Redesigning a minibinder for a bacterial polyketide cyclase-like protein

The target is a polyketide cyclase/dehydrase/lipid transport protein from Streptomycetaceae, and the sequence shown may be one domain of it.

Target sequence: MTVVAFSLVSALTQSGVMEVLTDFSAGRPAAWPGIDADHFQVHGQGDGWAEVTEGTAAAWERARYDWEPGGDRVTITTLDSKLFGPGGGWVFQLTPQGERTLVEVQLTRTPGTLKQKLLASLLPVVGPSQLRKSFAGPLKSHP

Starting minibinder sequence: VSRIDKLKAALRKQFSAAMEKFLPRGGRNLREVFEEFDRERREVRRELLELKESFGPSDDEEDDAFDEVLEFIDDMFDEFEDAYRRDNR

Structure prediction before any mutation:
Amino acid sequence: MTVVAFSLVSALTQSGVMEVLTDFSAGRPAAWPGIDADHFQVHGQGDGWAEVTEGTAAAWERARYDWEPGGDRVTITTLDSKLFGPGGGWVFQLTPQGERTLVEVQLTRTPGTLKQKLLASLLPVVGPSQLRKSFAGPLKSHP
Amino acid sequence: VSRIDKLKAALRKQFSAAMEKFLPRGGRNLREVFEEFDRERREVRRELLELKESFGPSDDEEDDAFDEVLEFIDDMFDEFEDAYRRDNR
């Protein structure tokens, strides 16, 4: 099991951050650098949930999003991942900081094969910095 | 002990356990074993490079850390292959 954690401070309110995280409209790939339009498919969605495939040709995953409307957390269960296989997921925990929002991100991967384990070994080394950079735009985070 | 040193120790342990599938067993063709080993090694390298390319622009420190881990993984494969060839000609 591999765990990566980092945080960033968004200029958005908690509800603004929730809206960005849970927007599965056709505009989602344009908003997120990690999502190519050719690798974005919504399999289903409803109040407080969505199942999507999203990412790039190199690093897509199929994921189940769960949240409470008006809540402060998004939980993402990885159903499959090109690089790491099934298991693990993401947690986005939100805390208001005045007009801004602290966003705490935790990524968990459960690689099964040697190949997947070797790939996952890079996540703690480069993952926090690269993921923070990738999320800064969509979440309106500045240094 | 650095964070990368802790990572290397964990990787070596997992690598050794996973490579048990290549340990000698009666009746296995050595040529087939090395072909499977070489294929696994090439796939790991290709996918590691793909993972790095899936990230956005990186600074020198990030590139150095990636290269250090990649080199360590290559070294583990080299060490295992050398030991295996020596013991199983």
């Amino acid at each position: 099991m591999t765990v990566v954690a980092f945080s960033l401070v968004s200029a958005l309110t908690q509800s603004g951050v929730m809206e960005v995280l849970t927007d599965f409209s056709a505009g989602r790939p344009a908003a997120w650098p990690g999502i190519d339009a050719d690798h974005f498919q919504v399999h289903g969605q409803g109040d407080g949930w969505a199942e999507v495939t999203e990412g790039t040709a190199a690093a897509w995953e199929r994921a189940r999003y769960d949240w409470e409307p008006g809540g402060d957390r998004v939980t993402i269960t990885t159903l499959d991942s090109k690089l790491f296989g099934p298991g693990g997921g993401w947690v986005f925990q939100l805390t208001p900081q005045g007009e801004r929002t602290l966003v705490e991100v935790q990524l968990t991967r459960t690689p099964g094969t040697l190949k997947q384990k070797l790939l996952a070994s890079l996540l703690p080394v480069v993952g926090p910095s690269q993921l923070r950079k990738s999320f800064a735009g969509p979440l309106k985070s500045h240094p | 002990v650095s964070r990368i040193d802790k990572l290397k120790a964990a990787l070596r342990k997992q690598f050794s356990a996973a490579m048990e599938k290549f340990l000698p067993r009666g009746g296995r063709n050595l040529r087939e074993v090395f072909e499977e080993f070489d294929r696994e090694r090439r796939e790991v390298r290709r996918e590691l490079l793909e993972l790095k390319e899936s990230f956005g622009p990186s600074d020198d420190e990030e590139d150095d850390a990636f290269d250090e881990v990649l080199e360590f993984i290559d070294d583990m494969f080299d060490e295992f292959e050398d030991a295996y060839r020596r013991d199983n000609r």

Structures and outcomes alike are computed here; nothing has been measured in an assay.

The starting design is the first template. What happens with Ser54→Gln/Phe55→Leu, two neighbouring substitutions near the end of the binder's second helix, one lengthening a polar side chain and the other replacing an aromatic ring with a smaller aliphatic group?

Prediction: the pair scores above the template and becomes the new template. Binder Ser54 makes only slight contact with target Thr56, Ala58 and Ala59, whereas Gln54 hydrogen-bonds to Thr56 and packs against Ala59. Binder Phe55 packs on target Val126 and Gln130; Leu55 instead reaches Leu123, Gln130 and Leu131, and its backbone hydrogen-bonds to Ser134. The longer amide probably helps by reaching a polar partner, but the two changes arrive together, so neither can claim the gain.

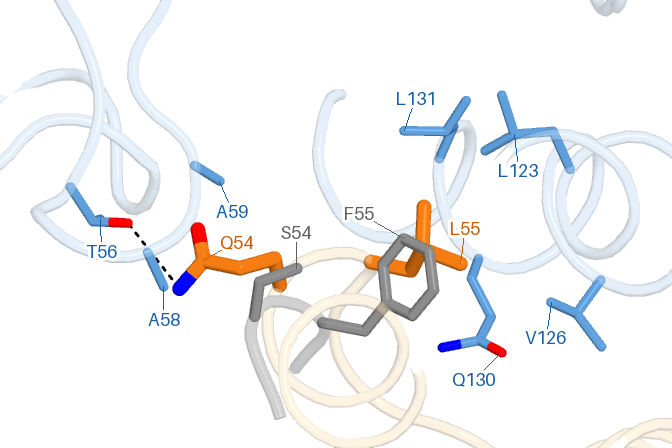
Close-up of Phe55→Leu and Ser54→Gln, with the old side chains gray, the new ones orange and the target's residues, including Thr56, Ala59, Leu123, Gln130 and Leu131, blue. The close-ups each come from a single predicted structure, whose polar contacts are dashed; a bond that most other predictions lack is treated as absent in the text.

Next comes Glu62→Ile, on the binder's third helix. Can a greasy, branched side chain stand in for a negatively charged one?

Prediction: affinity falls a long way, and the template is kept. In the template, binder Glu62 hydrogen-bonds to target Ser129 and forms a salt bridge with target Lys133. With Ile62 the model settles on no trustworthy pose, so its new contacts cannot be read. The likely reason is charge: isoleucine has none to offer Lys133.

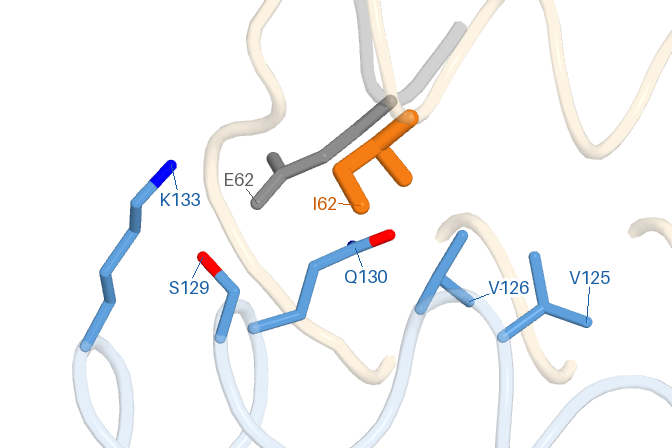
Close-up of Glu62→Ile, the variant laid onto the earlier design's pose, with target Val125, Val126, Ser129, Gln130 and Lys133.

Phe66 lies one helical turn further along the same helix. What does Phe66→Gly do, removing the whole aromatic side chain?

Prediction: the variant scores level with the template, which stays in place. Binder Phe66 packs on target Leu122, while Gly66 only grazes Leu122, Val125 and Val126. Elsewhere, binder Leu7 loses its packing on Val125 and the Leu55 backbone its hydrogen bond to Ser134, while the Pro57 backbone gains one to Gln130. Losing a ring would ordinarily be expected to cost something, and these contacts do not explain why it doesn't.

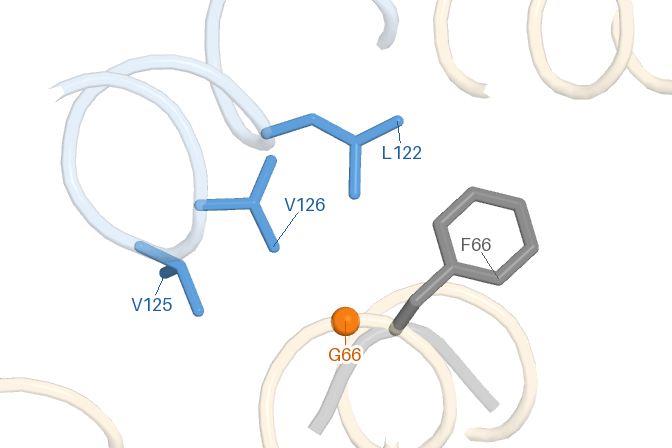
Close-up of Phe66→Gly, with target Leu122, Val125 and Val126.

Back on helix 2, consider Gln54→Lys. Both side chains are long and polar, but lysine carries a positive charge. Is polarity enough?

Prediction: the modelled interface deteriorates severely, and the substitution is not carried forward. Binder Gln54 hydrogen-bonds to target Thr56 and packs on target Ala59; with Lys54, no reliable placement emerges. A plausible inference is that a full charge is harder to bury beside small alanines than a neutral amide.

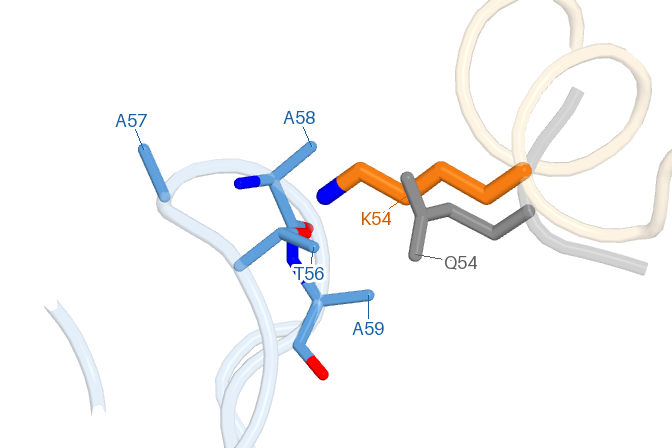
Close-up of Gln54→Lys, the variant laid onto the earlier design's pose, with target Thr56, Ala57, Ala58 and Ala59.

Now Glu62→Val, on helix 3. Valine is smaller than isoleucine but equally uncharged. Does the reduced bulk matter?

Prediction: affinity again drops far below the template, which remains unchanged. The contacts at stake are the same: binder Glu62's hydrogen bond to target Ser129 and its salt bridge with target Lys133. Val62 can supply neither, and again the model is too uncertain for its contacts to be read. Lost charge suits both results better than excess size does.

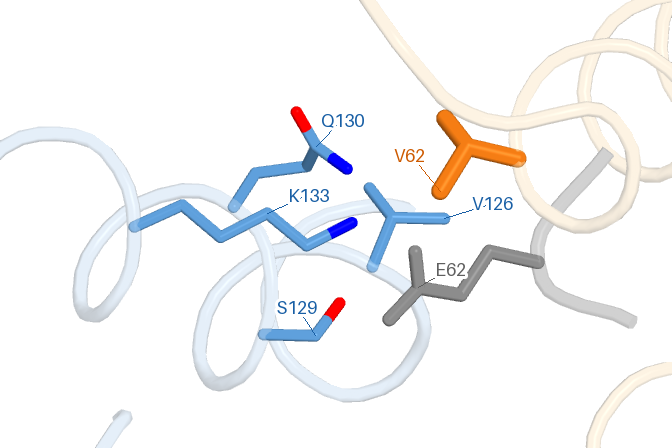
Close-up of Glu62→Val, with target Val126, Ser129, Gln130 and Lys133.

Helix 1 offers a double substitution, Leu11→Val/Phe22→Leu. Both trim hydrophobic side chains, one in the middle of the helix and one near its end. How does the pair fare?

Prediction: it scores below the template and is dropped. Binder Leu11 packs on target Leu118 and Ser121, but Val11 scarcely reaches either. Residue 22 has no steady contact with the target before or after. Binder Glu43 also loses its salt bridge with target Lys115. Valine's shorter side chain probably leaves the Leu118 contact poorly filled, though the paired design cannot prove that position 11 is responsible.

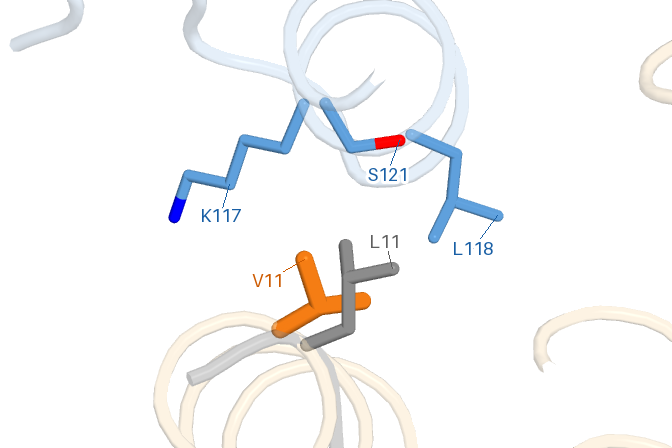
Close-up of Leu11→Val, with target Lys117, Leu118 and Ser121.

What about Phe66→Met, which keeps a large hydrophobic side chain on helix 3 but makes it flexible rather than aromatic?

Prediction: no real change, so the template stands. Binder Phe66 packs on target Leu122; Met66 keeps that contact and adds Val126. Around it, binder Glu43 packs on Lys115, and Leu55 and Glu62 both pack on Val126. Against this, Leu7 loses Val125, Glu50 loses Ala58 and Leu51 loses Phe84. These exchanges may simply offset one another. Since glycine also holds level here, an aromatic ring does not seem essential.

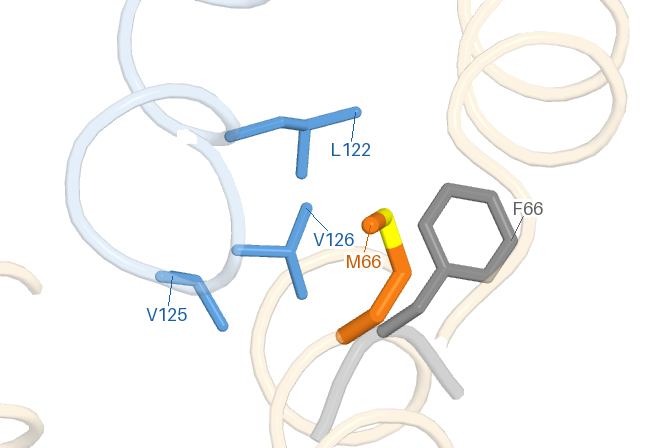
Close-up of Phe66→Met, with target Leu122, Val125 and Val126.

Position 54 returns with Gln54→Leu, similar in size but without the amide. Could a hydrophobic side chain suit the nearby alanines better?

Prediction: the modelled interface deteriorates, plainly though not as drastically as with lysine, and Gln54 stays. Binder Gln54 has a hydrogen bond to target Thr56 and packing on target Ala59, whereas Leu54 makes only marginal contact with both. Binder Leu7, Glu50 and Leu51 also lose packing on Val125, Ala58 and Leu83 respectively, while Leu55 gains Val126. The missing amide probably matters, because leucine cannot hydrogen-bond to Thr56.

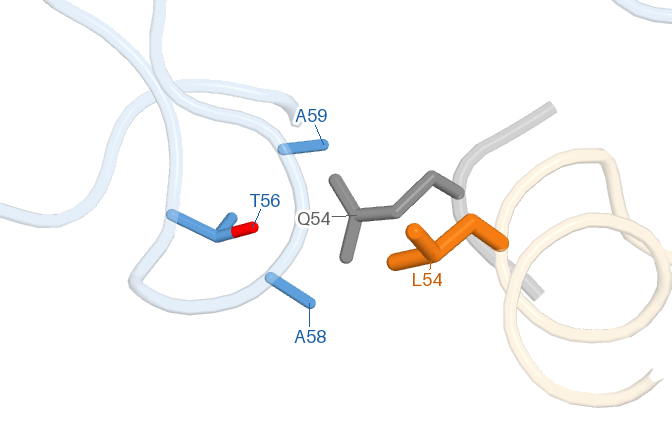
Close-up of Gln54→Leu, with target Thr56, Ala58 and Ala59.

Further along helix 3, what follows from Ile73→Gln, a polar amide in place of a hydrophobic side chain?

Prediction: affinity falls sharply, and the template is retained. Binder Ile73 packs on target Leu118. With Gln73 the model gives no dependable pose, so any replacement contact is unknown. The simplest inference is a polarity mismatch: glutamine's amide gains little from a leucine.

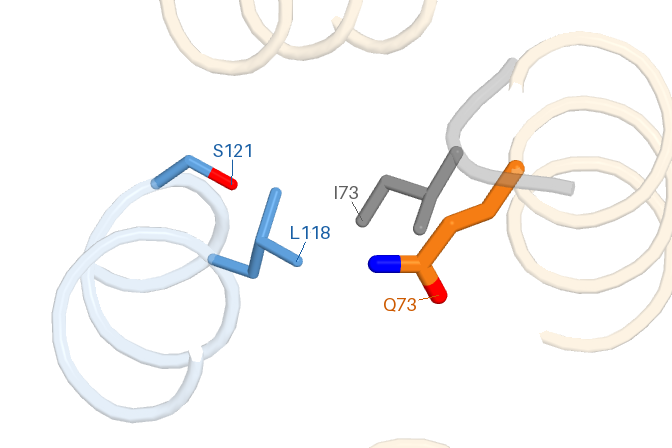
Close-up of Ile73→Gln, with target Leu118 and Ser121.

The next pair is Leu11→Ile/Val44→Ile, on helices 1 and 2. The first keeps its size but moves the branch; the second adds a little bulk. Does the pair help?

Prediction: it scores below the template and goes no further. Binder Leu11 touches target Leu118 and Ser121, but Ile11 keeps only Ser121. Binder Val44 packs on target Lys115 and Leu118, and Ile44 retains both while adding Leu114. More contact at 44 therefore does not rescue the design. The lost Leu118 packing at 11 may be the cost, but the trial does not separate the two changes.

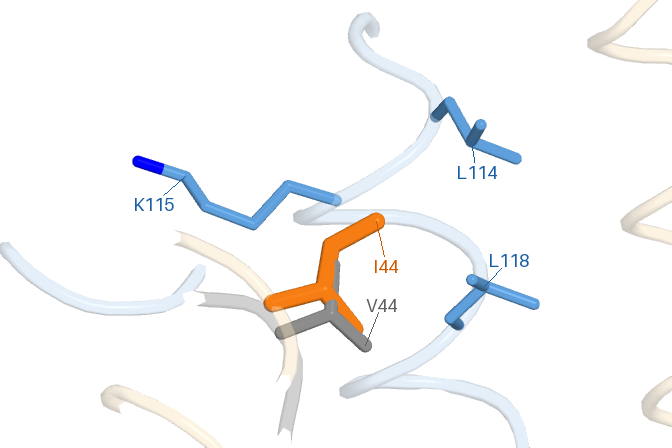
Close-up of Val44→Ile, with target Leu114, Lys115 and Leu118.

Near the start of helix 1, what does Leu7→Thr do, exchanging a hydrophobic side chain for a smaller one bearing a hydroxyl?

Prediction: affinity rises, and Thr7 joins the template. Binder Leu7 and Thr7 both pack on target Ser121 and Val125, so the direct contacts look the same. Elsewhere, binder Pro57 gains packing on Lys133, and Val69 on Val125. A smaller side chain may fit this spot more easily, though the contact pattern alone does not show it.

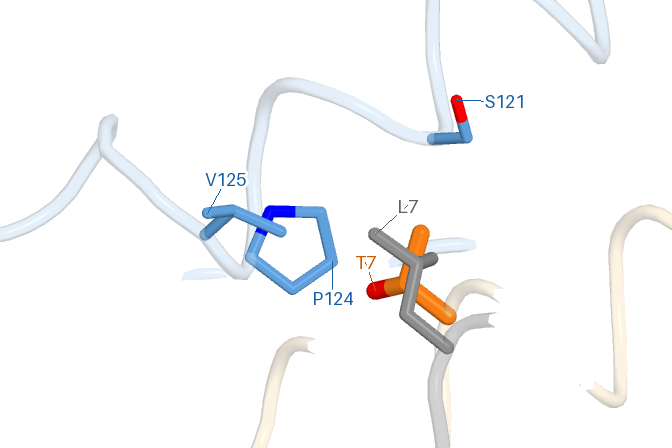
Close-up of Leu7→Thr, with target Ser121, Pro124 and Val125.

In the loop between helices 2 and 3, Ser58→Ala removes a single hydroxyl. Is so small a change noticeable?

Prediction: yes, the design scores far below the template, and Ser58 is kept. Binder Ser58 packs on target Gln130, which Ala58 hardly meets. Packing also disappears between binder Leu51 and target Leu123, Pro57 and Lys133, and Glu62 and Gln130. Losing a polar group beside a polar glutamine may contribute, but the listed contacts do not fully account for so large a drop.

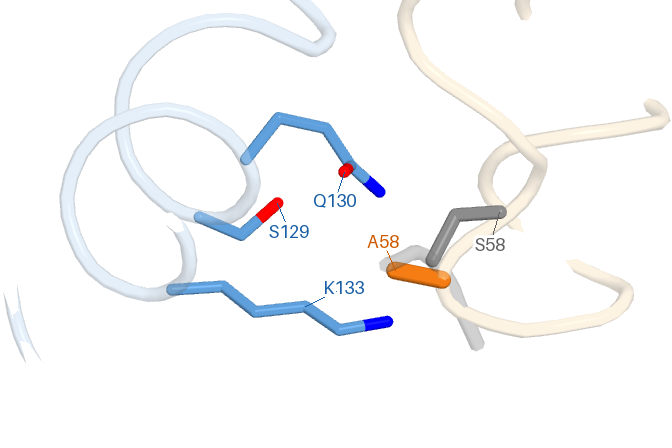
Close-up of Ser58→Ala, with target Ser129, Gln130 and Lys133.

Position 11 on helix 1 now changes alone: Leu11→Met, to a longer, unbranched and flexible hydrophobic side chain. What is the effect?

Prediction: the modelled interface improves, and Met11 enters the template. Binder Met11 packs on the same target residues as Leu11, Leu118 and Ser121, while binder Phe77 gives up its packing on Leu118. Methionine's length and flexibility may suit this site, but the unchanged local contacts leave the gain largely unexplained.

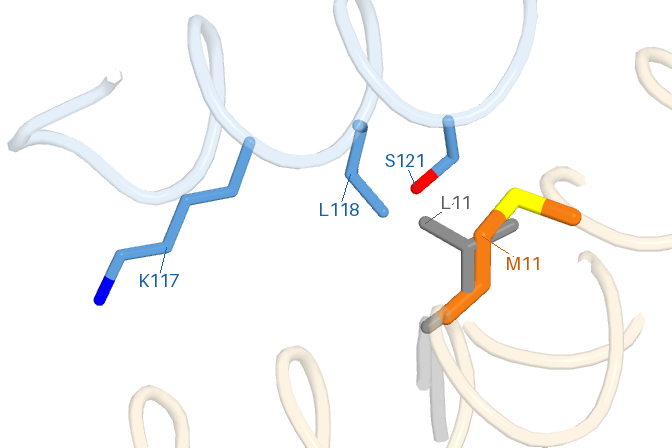
Close-up of Leu11→Met, with target Lys117, Leu118 and Ser121.

One residue earlier, what does Ala10→Gly do, removing a methyl group from helix 1?

Prediction: the score is essentially unchanged, so the template is too. Neither binder Ala10 nor Gly10 has a steady contact with the target. Glycine generally makes helices more flexible, but no such penalty shows here. The absence of direct contact is consistent with the flat result.

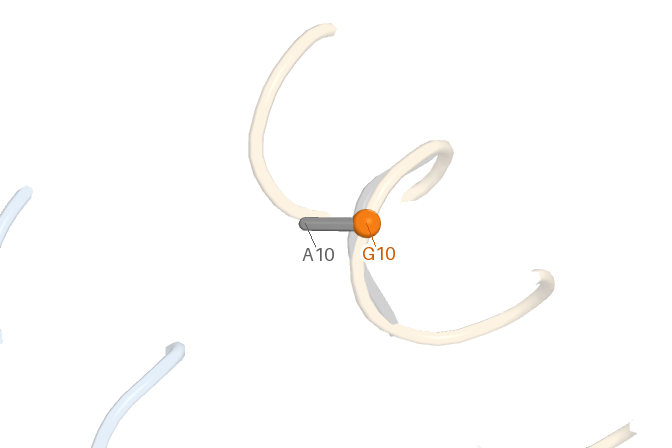
Close-up of Ala10→Gly, where no target residue is close enough to be drawn.

Then comes Thr7→Val/Lys52→Asn. On helix 1 a hydroxyl gives way to a methyl; on helix 2 a positive charge gives way to a shorter neutral amide. Do they add up to anything?

Prediction: the pair scores about even with the template, which is kept. Binder Val7 retains Thr7's packing on target Ser121 and Val125 and adds Pro124. Binder Asn52 keeps the backbone hydrogen bond to target Gln130, adds a further hydrogen bond to it and packs on Leu122. Binder Arg46 no longer sits close to the like-charged target Lys82, but Glu62 loses its packing on Gln130. Threonine and valine are similar in size, which may be why position 7 accepts either, although a hidden trade-off between the two changes remains possible.

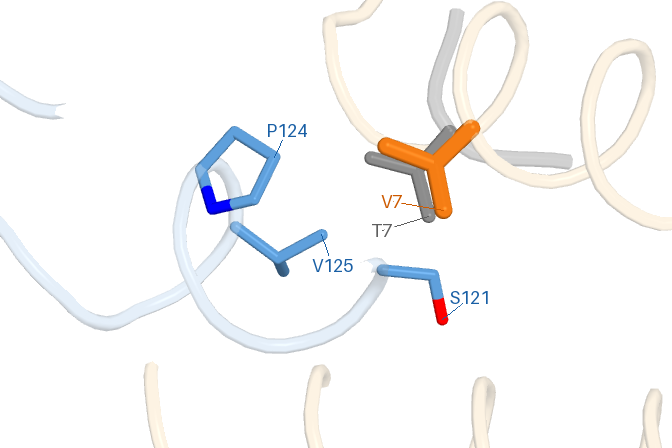
Close-up of Thr7→Val, with target Ser121, Pro124 and Val125.

Finally, Glu62→Val is tried again on helix 3, now that the template carries Thr7 and Met11. Does the new background make valine acceptable?

Prediction: no, affinity still falls far below the template, and Glu62 remains. This time the contacts can be read. Binder Val62 keeps Glu62's packing on target Val126 and Gln130 but loses the hydrogen bond to Ser129 and the salt bridge with Lys133. Binder Glu47 and Glu50 also lose packing on Leu83 and Ala58, while Gln54 gains Ala58. Since the local packing survives, the missing charge and polarity are the likelier cause.

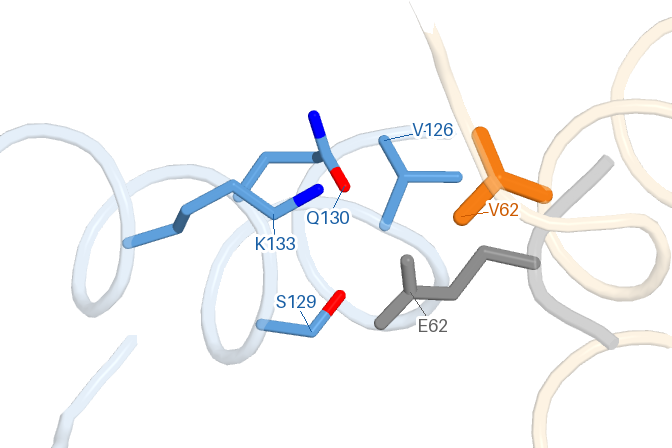
Close-up of Glu62→Val, with target Val126, Ser129, Gln130 and Lys133.

The best design is therefore the template carrying Thr7, Met11, Gln54 and Leu55, predicted to be far better than the starting design.

Final minibinder sequence: VSRIDKTKAAMRKQFSAAMEKFLPRGGRNLREVFEEFDRERREVRRELLELKEQLGPSDDEEDDAFDEVLEFIDDMFDEFEDAYRRDNR

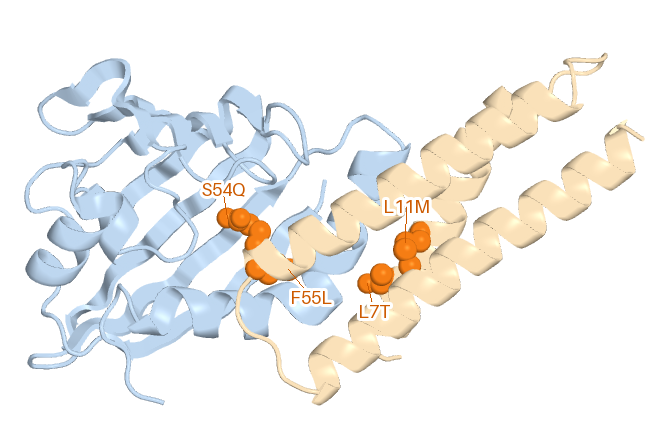
The whole final complex, with the target pale blue, the binder pale orange and the side chains that differ from the start shown as orange spheres.

What does this target want from a binder? The predictions favor a hydrophobic core edged with negative charge. On helix 1, Met11 packs on target Leu118 and Ser121, and Phe15 and Ala18 on Leu114. On helix 2, Val44, Leu48 and Leu51 cover a stretch that includes Leu118, Leu119 and Leu122. On helix 3, Ile73 meets Leu118 and should stay hydrophobic, since glutamine there is predicted to be very costly. Position 11 favors methionine over leucine; valine and isoleucine did worse, but only in company with other changes.

Charge matters at the edges. Binder Glu43 and Glu47 pair with target Lys115, and Asp59 and Glu62 with Lys133. Of these, only Glu62 is tested directly, and every uncharged replacement is predicted to be far worse. Position 54 favors a neutral, polar glutamine, modelled with hydrogen bonds to Thr56 and the backbone of Gly34; leucine and especially lysine are best avoided. Ser58 is also worth keeping, even though its importance is not fully explained.

Other positions are more forgiving. Threonine is favored over leucine at 7, and valine may serve as well. Position 66 tolerates phenylalanine, methionine or glycine. Leu55 belongs to a successful pair, so its own contribution remains open. The broader lesson is to protect the charged and polar partners first, keep the hydrophobic core hydrophobic, and not assume that more contacts mean a better predicted binder.